# Tuning a minibinder against Streptomyces SsgD

The target was the SsgD protein of Streptomyces. Its binding site spanned strands, loops and helices, and mixed hydrophobic patches with many acidic side chains.

Target sequence, possibly a single domain of the protein: MLRTVEQSIPAHLVNGTPPIASMTVRLVYTADDPLAVRMTFPAAASLHGSSVTWVFARDLLDSGLRAPSGRGDVRIRPCGRTRTTVELRSPQGVALLRFATGRLRHFLLHSYTAVPADLESRALGIDAALAALLPGARDTQE

Starting design, an 87-residue minibinder: GDRAESAARLRRLVERYAEDPIGFRFLVYQLLRAAERADPDDDEFVFDLRLVGVPPEGDEPPELPVSRRELRAVLRFYAAWRRRRRR

Predicted starting complex, target first:
Amino acid sequence: MLRTVEQSIPAHLVNGTPPIASMTVRLVYTADDPLAVRMTFPAAASLHGSSVTWVFARDLLDSGLRAPSGRGDVRIRPCGRTRTTVELRSPQGVALLRFATGRLRHFLLHSYTAVPADLESRALGIDAALAALLPGARDTQE
Amino acid sequence: GDRAESAARLRRLVERYAEDPIGFRFLVYQLLRAAERADPDDDEFVFDLRLVGVPPEGDEPPELPVSRRELRAVLRFYAAWRRRRRR
Repeated sequence: MLRTVEQSIPAHLVNGTPPIASMTVRLVYTADDPLAVRMTFPAAASLHGSSVTWVFARDLLDSGLRAPSGRGDVRIRPCGRTRTTVELRSPQGVALLRFATGRLRHFLLHSYTAVPADLESRALGIDAALAALLPGARDTQE
Repeated sequence: GDRAESAARLRRLVERYAEDPIGFRFLVYQLLRAAERADPDDDEFVFDLRLVGVPPEGDEPPELPVSRRELRAVLRFYAAWRRRRRR
């Protein structure tokens, strides 16, 4: 099976300065970091002249295609039936990127071929870590 | 010292994620993954801030030293926080 899923997806920078920027964003998922998605922006789109990578939860992307999701640095929400807005928040400001939802869903489906969603919890081990490090934490597993 | 600065950086990171259930779970995942890859006998491990959200600003290094005591504190906070949100 594929260990790495990579897909270049067109994006529109909604709140960019004129001219309104269209760019190609690279999404990467790899089985050795199974909860994470990496979104890389080309150097031409960066204020510093180098490519920039944002890392966030695959579950955030999946949830965001269905309903507004995330309250941190990355927030994802539907924009009508066919588009998805990805909001990237940093000290320099907020970037709003619009993607075709079908292209993001296609990426997610391929990532689930590499590591199905039900296998993410095995890789994570949070409950085991809580039980090992915090003796009272076992009551959270009802 | 350097430890106090590192602890403050970790605290601010956790506070940012406390209002974001998906993000907080993801932060805990990345911290545990970093701790697991480190020598278990070392009191500290290095966490790469590039693994969660926004890239580091300016000249601030992306690496954040985290002690195993601090990790346990984050896990205690996460467990309590998760209990308040269960239904």

Every structure and every effect on binding described here was predicted by computation, and none was measured.

In the starting model, the binder's second helix lay against target residues including Leu35, Phe56 and Leu124, while its third helix met a leucine-rich target helix. The first helix and the loops supplied further contacts. Below, residues belong to the binder unless identified as the target's.

## 1. R16K

Arg16, in the first helix, formed a salt bridge with target Asp73 and was changed to lysine. Introduced into the binder, R16K gave a predicted affinity that was improved over the starting design, and the change was kept.

Lys16 preserved the salt bridge and also rested against target Asp73. Nearby, Tyr17 gained contact with target Gly72, while Glu19 lost a backbone hydrogen bond to target Arg71. Lysine's smaller charged group may have fitted this loop more closely.

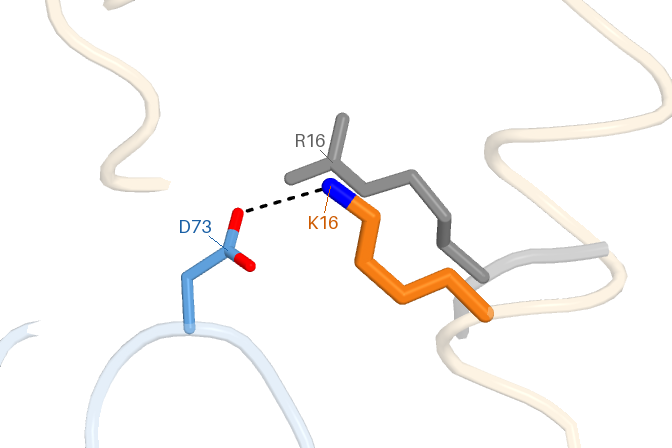
R16K is shown beside target Asp73, with the old side chain in gray, the new one in orange and the target in blue. Each close-up shows one of several predicted models, with close polar atoms joined by dashes; the description keeps to bonds found in a majority of the models.

## 2. I22W

Ile22, in the second helix, lay against target Asp59 and Leu60 and was replaced by the much larger tryptophan. Put simply, I22W was predicted to make the binder stick about as before, and it was not kept.

Trp22 retained those neighbors and reached target Ser63, Ser69 and Gly70. Arg25 gained a salt bridge to target Asp59, but Lys16 and Tyr17 lost packing against the target loop. The gains and losses may have cancelled.

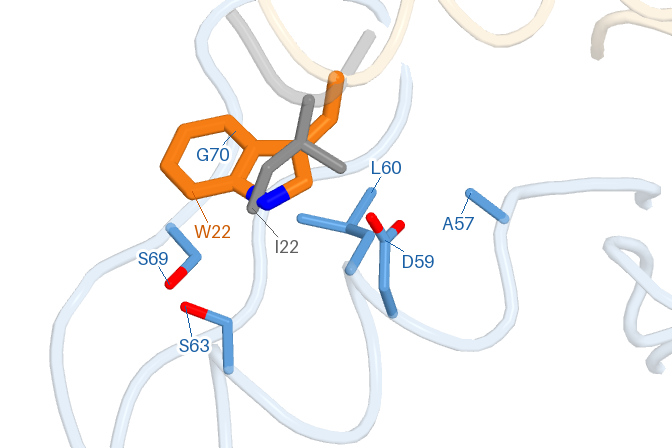
I22W is shown with target Asp59, Leu60, Ser63, Ser69 and Gly70.

## 3. L75Y/Y78H

In the third helix, Leu75 touched target Leu130, Leu133 and Leu134, and Tyr78 grazed target Leu130. They became tyrosine and histidine, respectively. The binder bearing L75Y/Y78H was expected to stick about as well as the best design so far, and the pair was set aside.

Tyr75 lost target Leu133, and His78 had no lasting contact. Elsewhere, Arg25 gained a salt bridge to target Glu120, while Tyr29 lost its hydrogen bond to target Asp33. Neither change was tested alone, so their separate effects remained unknown.

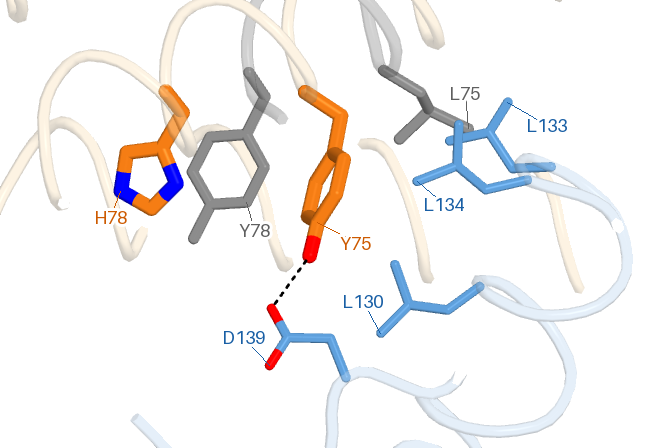
L75Y/Y78H is shown with target Leu130, Leu133, Leu134 and Asp139.

## 4. P55Q

Pro55, a loop residue resting on target Trp54, became glutamine. Against the best design so far, P55Q was predicted to yield a better binder, and it was carried forward with R16K.

Gln55 still lay against target Trp54. Arg25 gained a salt bridge to target Glu120, and Asp20 lost a hydrogen bond to the backbone of target Gly72. Proline restricts the backbone, so its removal may have let the loop settle more favorably.

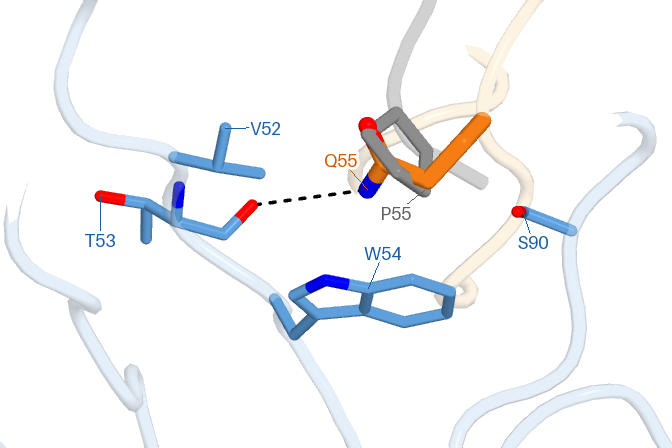
P55Q is shown with target Val52, Thr53, Trp54 and Ser90.

## 5. E19D

Glu19, in a loop, only brushed target Arg71 and was shortened to aspartate. Were E19D adopted, the prediction indicated, the target would be held about equally tightly. Glutamate stayed.

Asp19 made a backbone hydrogen bond to target Arg71. This bond probably mattered little, since an equivalent one had disappeared during the favorable R16K change.

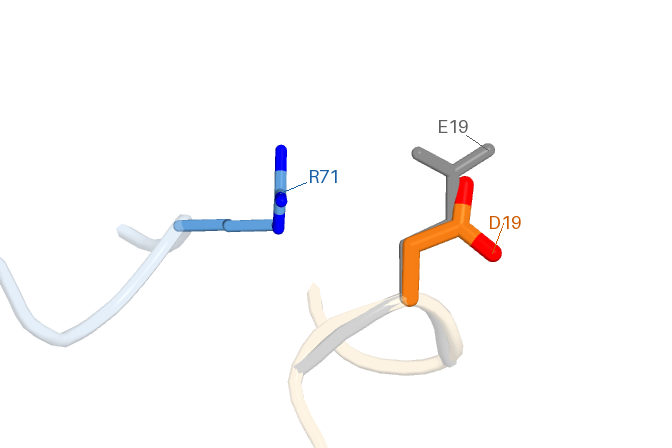
E19D is shown next to target Arg71.

## 6. A79V

Ala79, in the third helix, sat against target Leu130 and was enlarged to valine. The A79V mutant was expected to bind much as the best design so far did, and it was not retained.

Val79 made only glancing contact with target Leu130 and Leu134, and Arg72 lost contact with target Leu133. The added hydrophobic bulk apparently produced no closer fit.

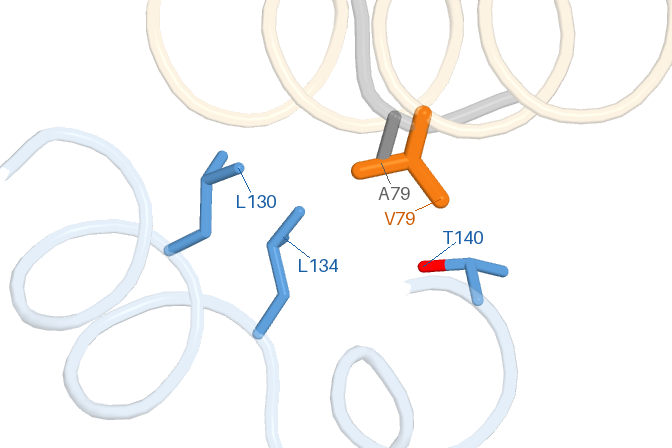
A79V is shown with target Leu130, Leu134 and Thr140.

## 7. V52F

The binder's Val52, a loop residue in faint contact with target Val55, became phenylalanine. Once introduced, V52F gave a computed affinity that was severely compromised, and it was rejected.

Phe52 still only skimmed target Val55, and Tyr17 and Asp20 even gained hydrogen bonds, so the contacts did not explain the loss. One possibility is that the large ring strained the loop, where neighboring Gly53 formed a backbone hydrogen bond with target Val55.

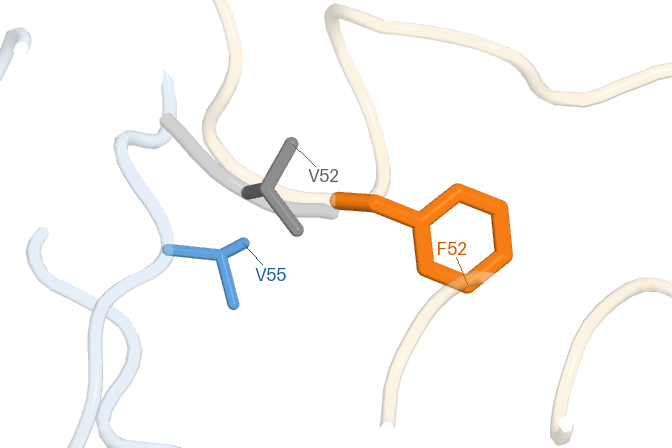
V52F is shown beside target Val55.

## 8. E19L

Glu19, at the fringe of target Arg71, was changed to uncharged leucine. In short, E19L left the modelled binder sticking about as before, and it was not kept.

Leu19 was likewise scarcely in contact with target Arg71. With glutamate, aspartate and leucine performing alike, a negative charge here seemed unnecessary despite the nearby arginine.

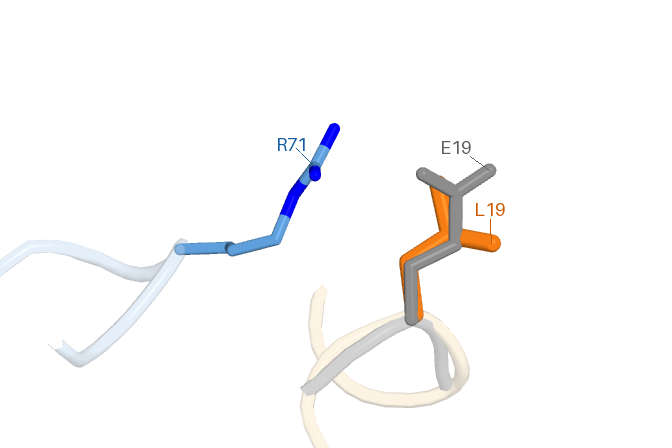
E19L is shown beside target Arg71.

## 9. Q30R/Q55R

Gln30, in the second helix, lightly touched target Asp33, Ala36 and Val55, while Gln55 lay on target Trp54. Both became arginine. The binder bearing Q30R/Q55R was predicted to stick worse than the best design so far, and both glutamines stayed.

Arg30 formed a salt bridge with target Asp33 but came close to the positive charge of target Arg38, and Arg33 lost its packing against target Asp33. Arg55 touched target Trp54 and Ser90 and hydrogen-bonded to the backbone of target Thr53. Charge repulsion may have outweighed the new bonds, although the loss could not be assigned to either change alone.

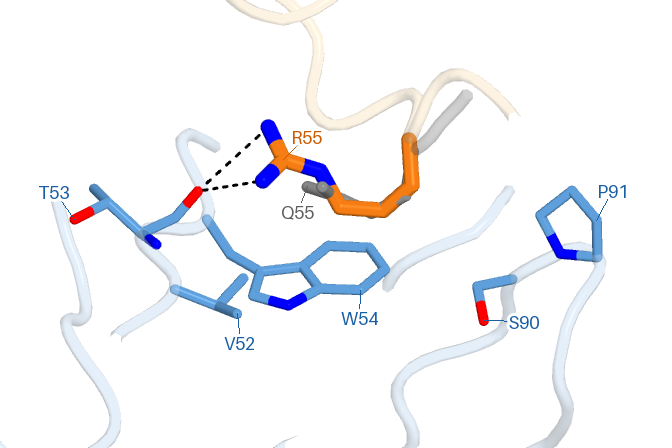
Q55R is shown with target Val52, Thr53, Trp54, Ser90 and Pro91.

## 10. G58P/W81F

Gly58, a loop residue that grazed target Gln92, became proline. Trp81, in the third helix and without stable target contact, became phenylalanine. Against the best design so far, G58P/W81F was predicted to make a better binder, and both changes joined R16K/P55Q.

Pro58 only brushed target Pro91 and Gln92, and Phe81 made no persistent contact, so the interface offered no clear explanation. Proline may have stiffened the loop, or phenylalanine may have suited the binder's own fold. This variant could not separate the two.

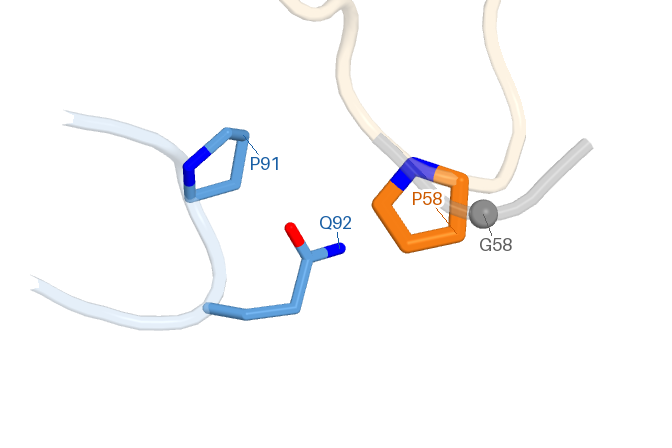
G58P is shown with target Pro91 and Gln92.

## 11. Y17N

Tyr17, in the first helix, lay against target Gly72 and was replaced by asparagine. With Y17N adopted, the target was expected to be held about equally tightly, and tyrosine stayed.

Asn17 had no consistent target contact. Lys16 also lost packing against target Asp73, as did Asp20 against target Gly70. These contacts appeared individually modest or dispensable in this design.

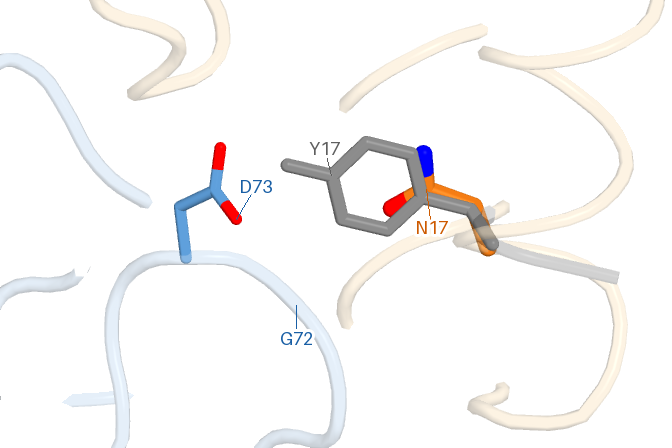
Y17N is shown with target Gly72 and Asp73.

## 12. F26V

Phe26, in the second helix, nestled among target Leu35, Ala36, Val55, Phe56 and Ala57 and was reduced to valine. The F26V mutant was predicted to bind far less avidly than the best design so far, and it was rejected.

The variant could not be placed reliably on the target, so no new contacts could be read. The aromatic ring probably anchored the binder on this hydrophobic patch. Valine is also hydrophobic, but it covers much less surface and is less favorable in a helix.

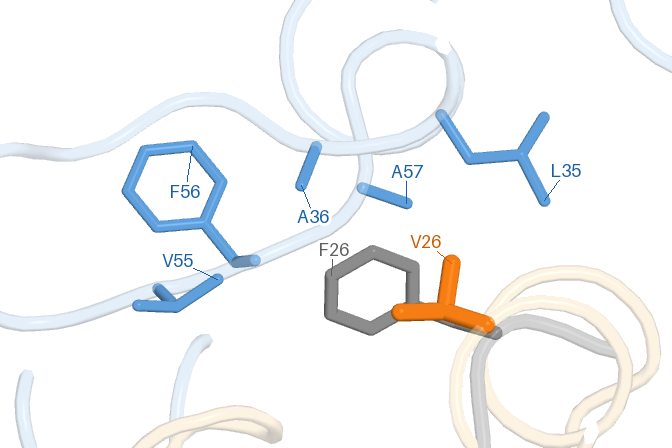
F26V is shown with target Leu35, Ala36, Val55, Phe56 and Ala57.

## 13. A79F

Ala79, by now only in slight contact with target Leu130, became phenylalanine. Introduced into the binder, A79F gave a predicted affinity that was essentially conserved, and alanine stayed.

Phe79 spread across target Ile126, Ala129, Leu130 and Leu133, while Leu32 lost contact with target Ile126. The ring may partly have replaced existing packing. As with valine, extra bulk here brought no evident benefit.

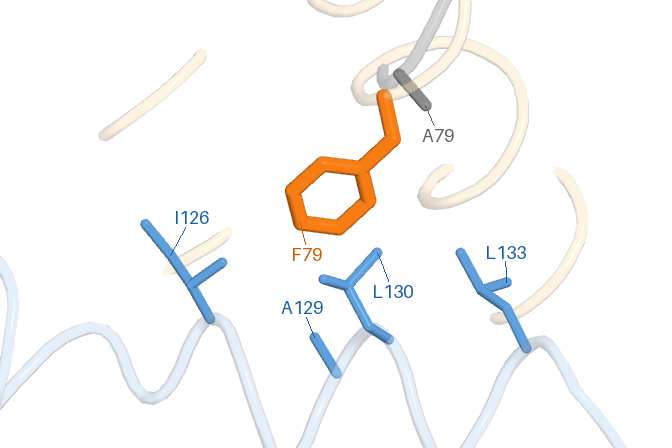
A79F is shown with target Ile126, Ala129, Leu130 and Leu133.

## 14. I22L

Ile22, still against target Asp59 and Leu60, was changed to its isomer leucine. Put simply, I22L was predicted to make the binder stick less tightly, and it was dropped.

Leu22 touched the same residues, and Arg25 gained a salt bridge to target Asp59, as it had with the neutral I22W. The contacts therefore did not account for the loss. Leucine's different branching may have fitted less well, without the extra reach that perhaps compensated in tryptophan.

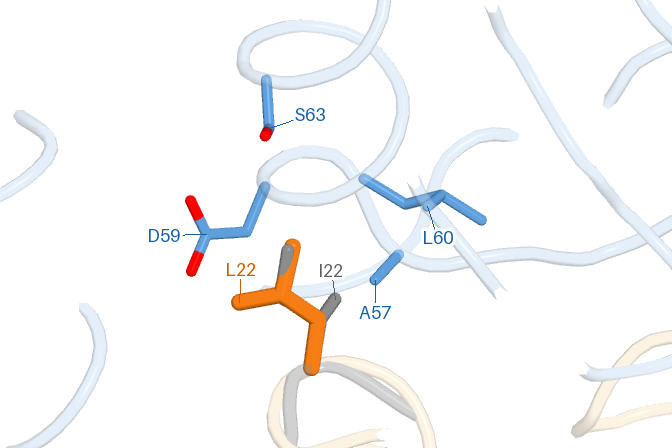
I22L is shown with target Ala57, Asp59, Leu60 and Ser63.

## 15. Y17H

Tyr17, resting on target Gly72, was exchanged for the smaller ring of histidine. The binder bearing Y17H was modelled to stick about as well as the best design so far, and the change was not kept.

Like Asn17, His17 made no sustained target contact. Together, these variants suggested that the tyrosine contributed little.

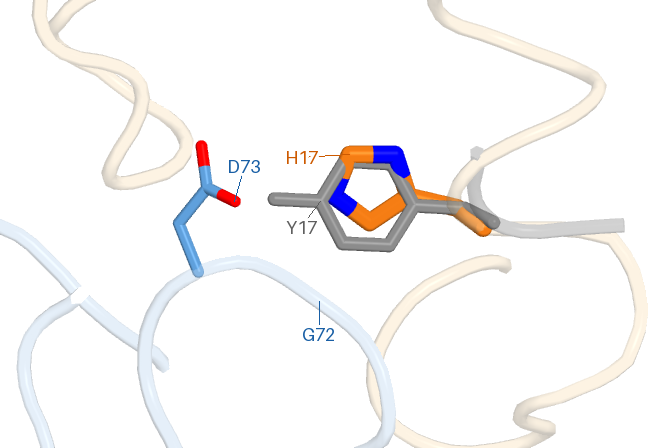
Y17H is shown beside target Gly72 and Asp73.

## 16. R82L

Arg82, in the third helix, formed a salt bridge with target Asp127 and became leucine. Against the best design so far, R82L was predicted to leave binding roughly unchanged, and arginine stayed.

Leu82 had no stable target contact, and Lys16 lost packing against target Asp73. The missing salt bridge may have been worth little, as is common when water competes for the charged groups.

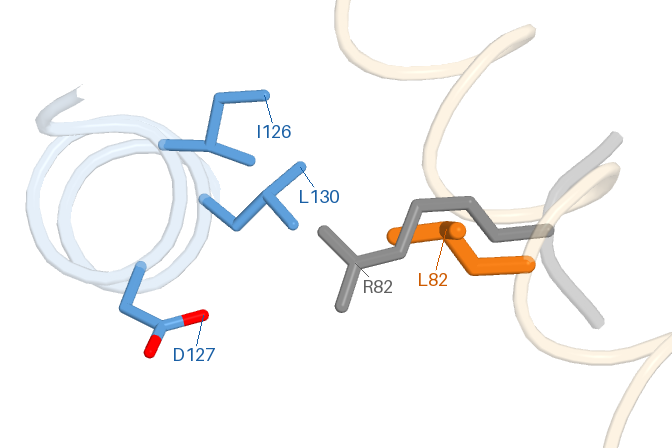
R82L is shown with target Ile126, Asp127 and Leu130.

## The resulting design

The best design overall carried R16K/P55Q/G58P/W81F. It was predicted to bind far better than the starting design, and its interface was modelled with confidence.

Final sequence: GDRAESAARLRRLVEKYAEDPIGFRFLVYQLLRAAERADPDDDEFVFDLRLVGVQPEPDEPPELPVSRRELRAVLRFYAAFRRRRRR

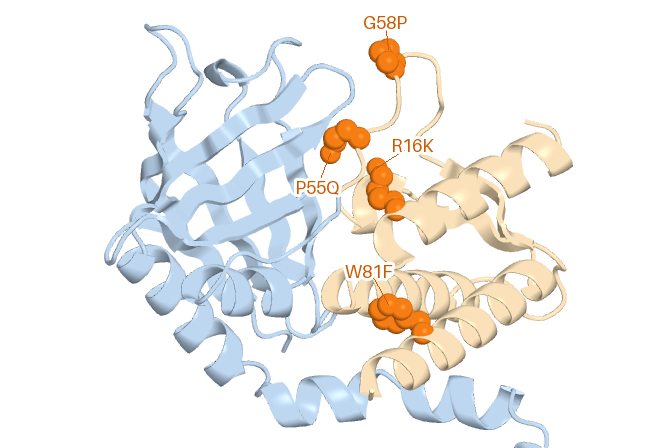
The final complex is shown with the target in pale blue, the binder in pale orange and the side chains changed by R16K/P55Q/G58P/W81F as orange spheres.

## What SsgD wants from a binder

The predictions favored a hydrophobic center on the second helix, with phenylalanine at position 26 covering the patch around target Leu35 and Phe56. Position 22 suited isoleucine and tolerated tryptophan. Val28, Tyr29, Leu32 and Leu75 covered the target's hydrophobic residues from Leu124 to Leu133, Tyr29 and Arg33 bonded to target Asp33, and Gly53 paired with the backbone of target Val55. These supporting positions were never changed in isolation, so their importance was inferred from the structure.

Around that center, the predictions favored lysine over arginine at position 16, facing target Asp73, and glutamine over proline at position 55, against target Trp54. They also favored Pro58 and Phe81, tested only as a pair. Positions 17, 19, 79 and 82 tolerated the changes tried without improving.

The predictions argued most strongly against shrinking Phe26 to valine or enlarging the binder's Val52 to phenylalanine. They also disfavored leucine at position 22 and the combination of arginines at positions 30 and 55. Additional contacts alone were a poor guide to tighter predicted binding.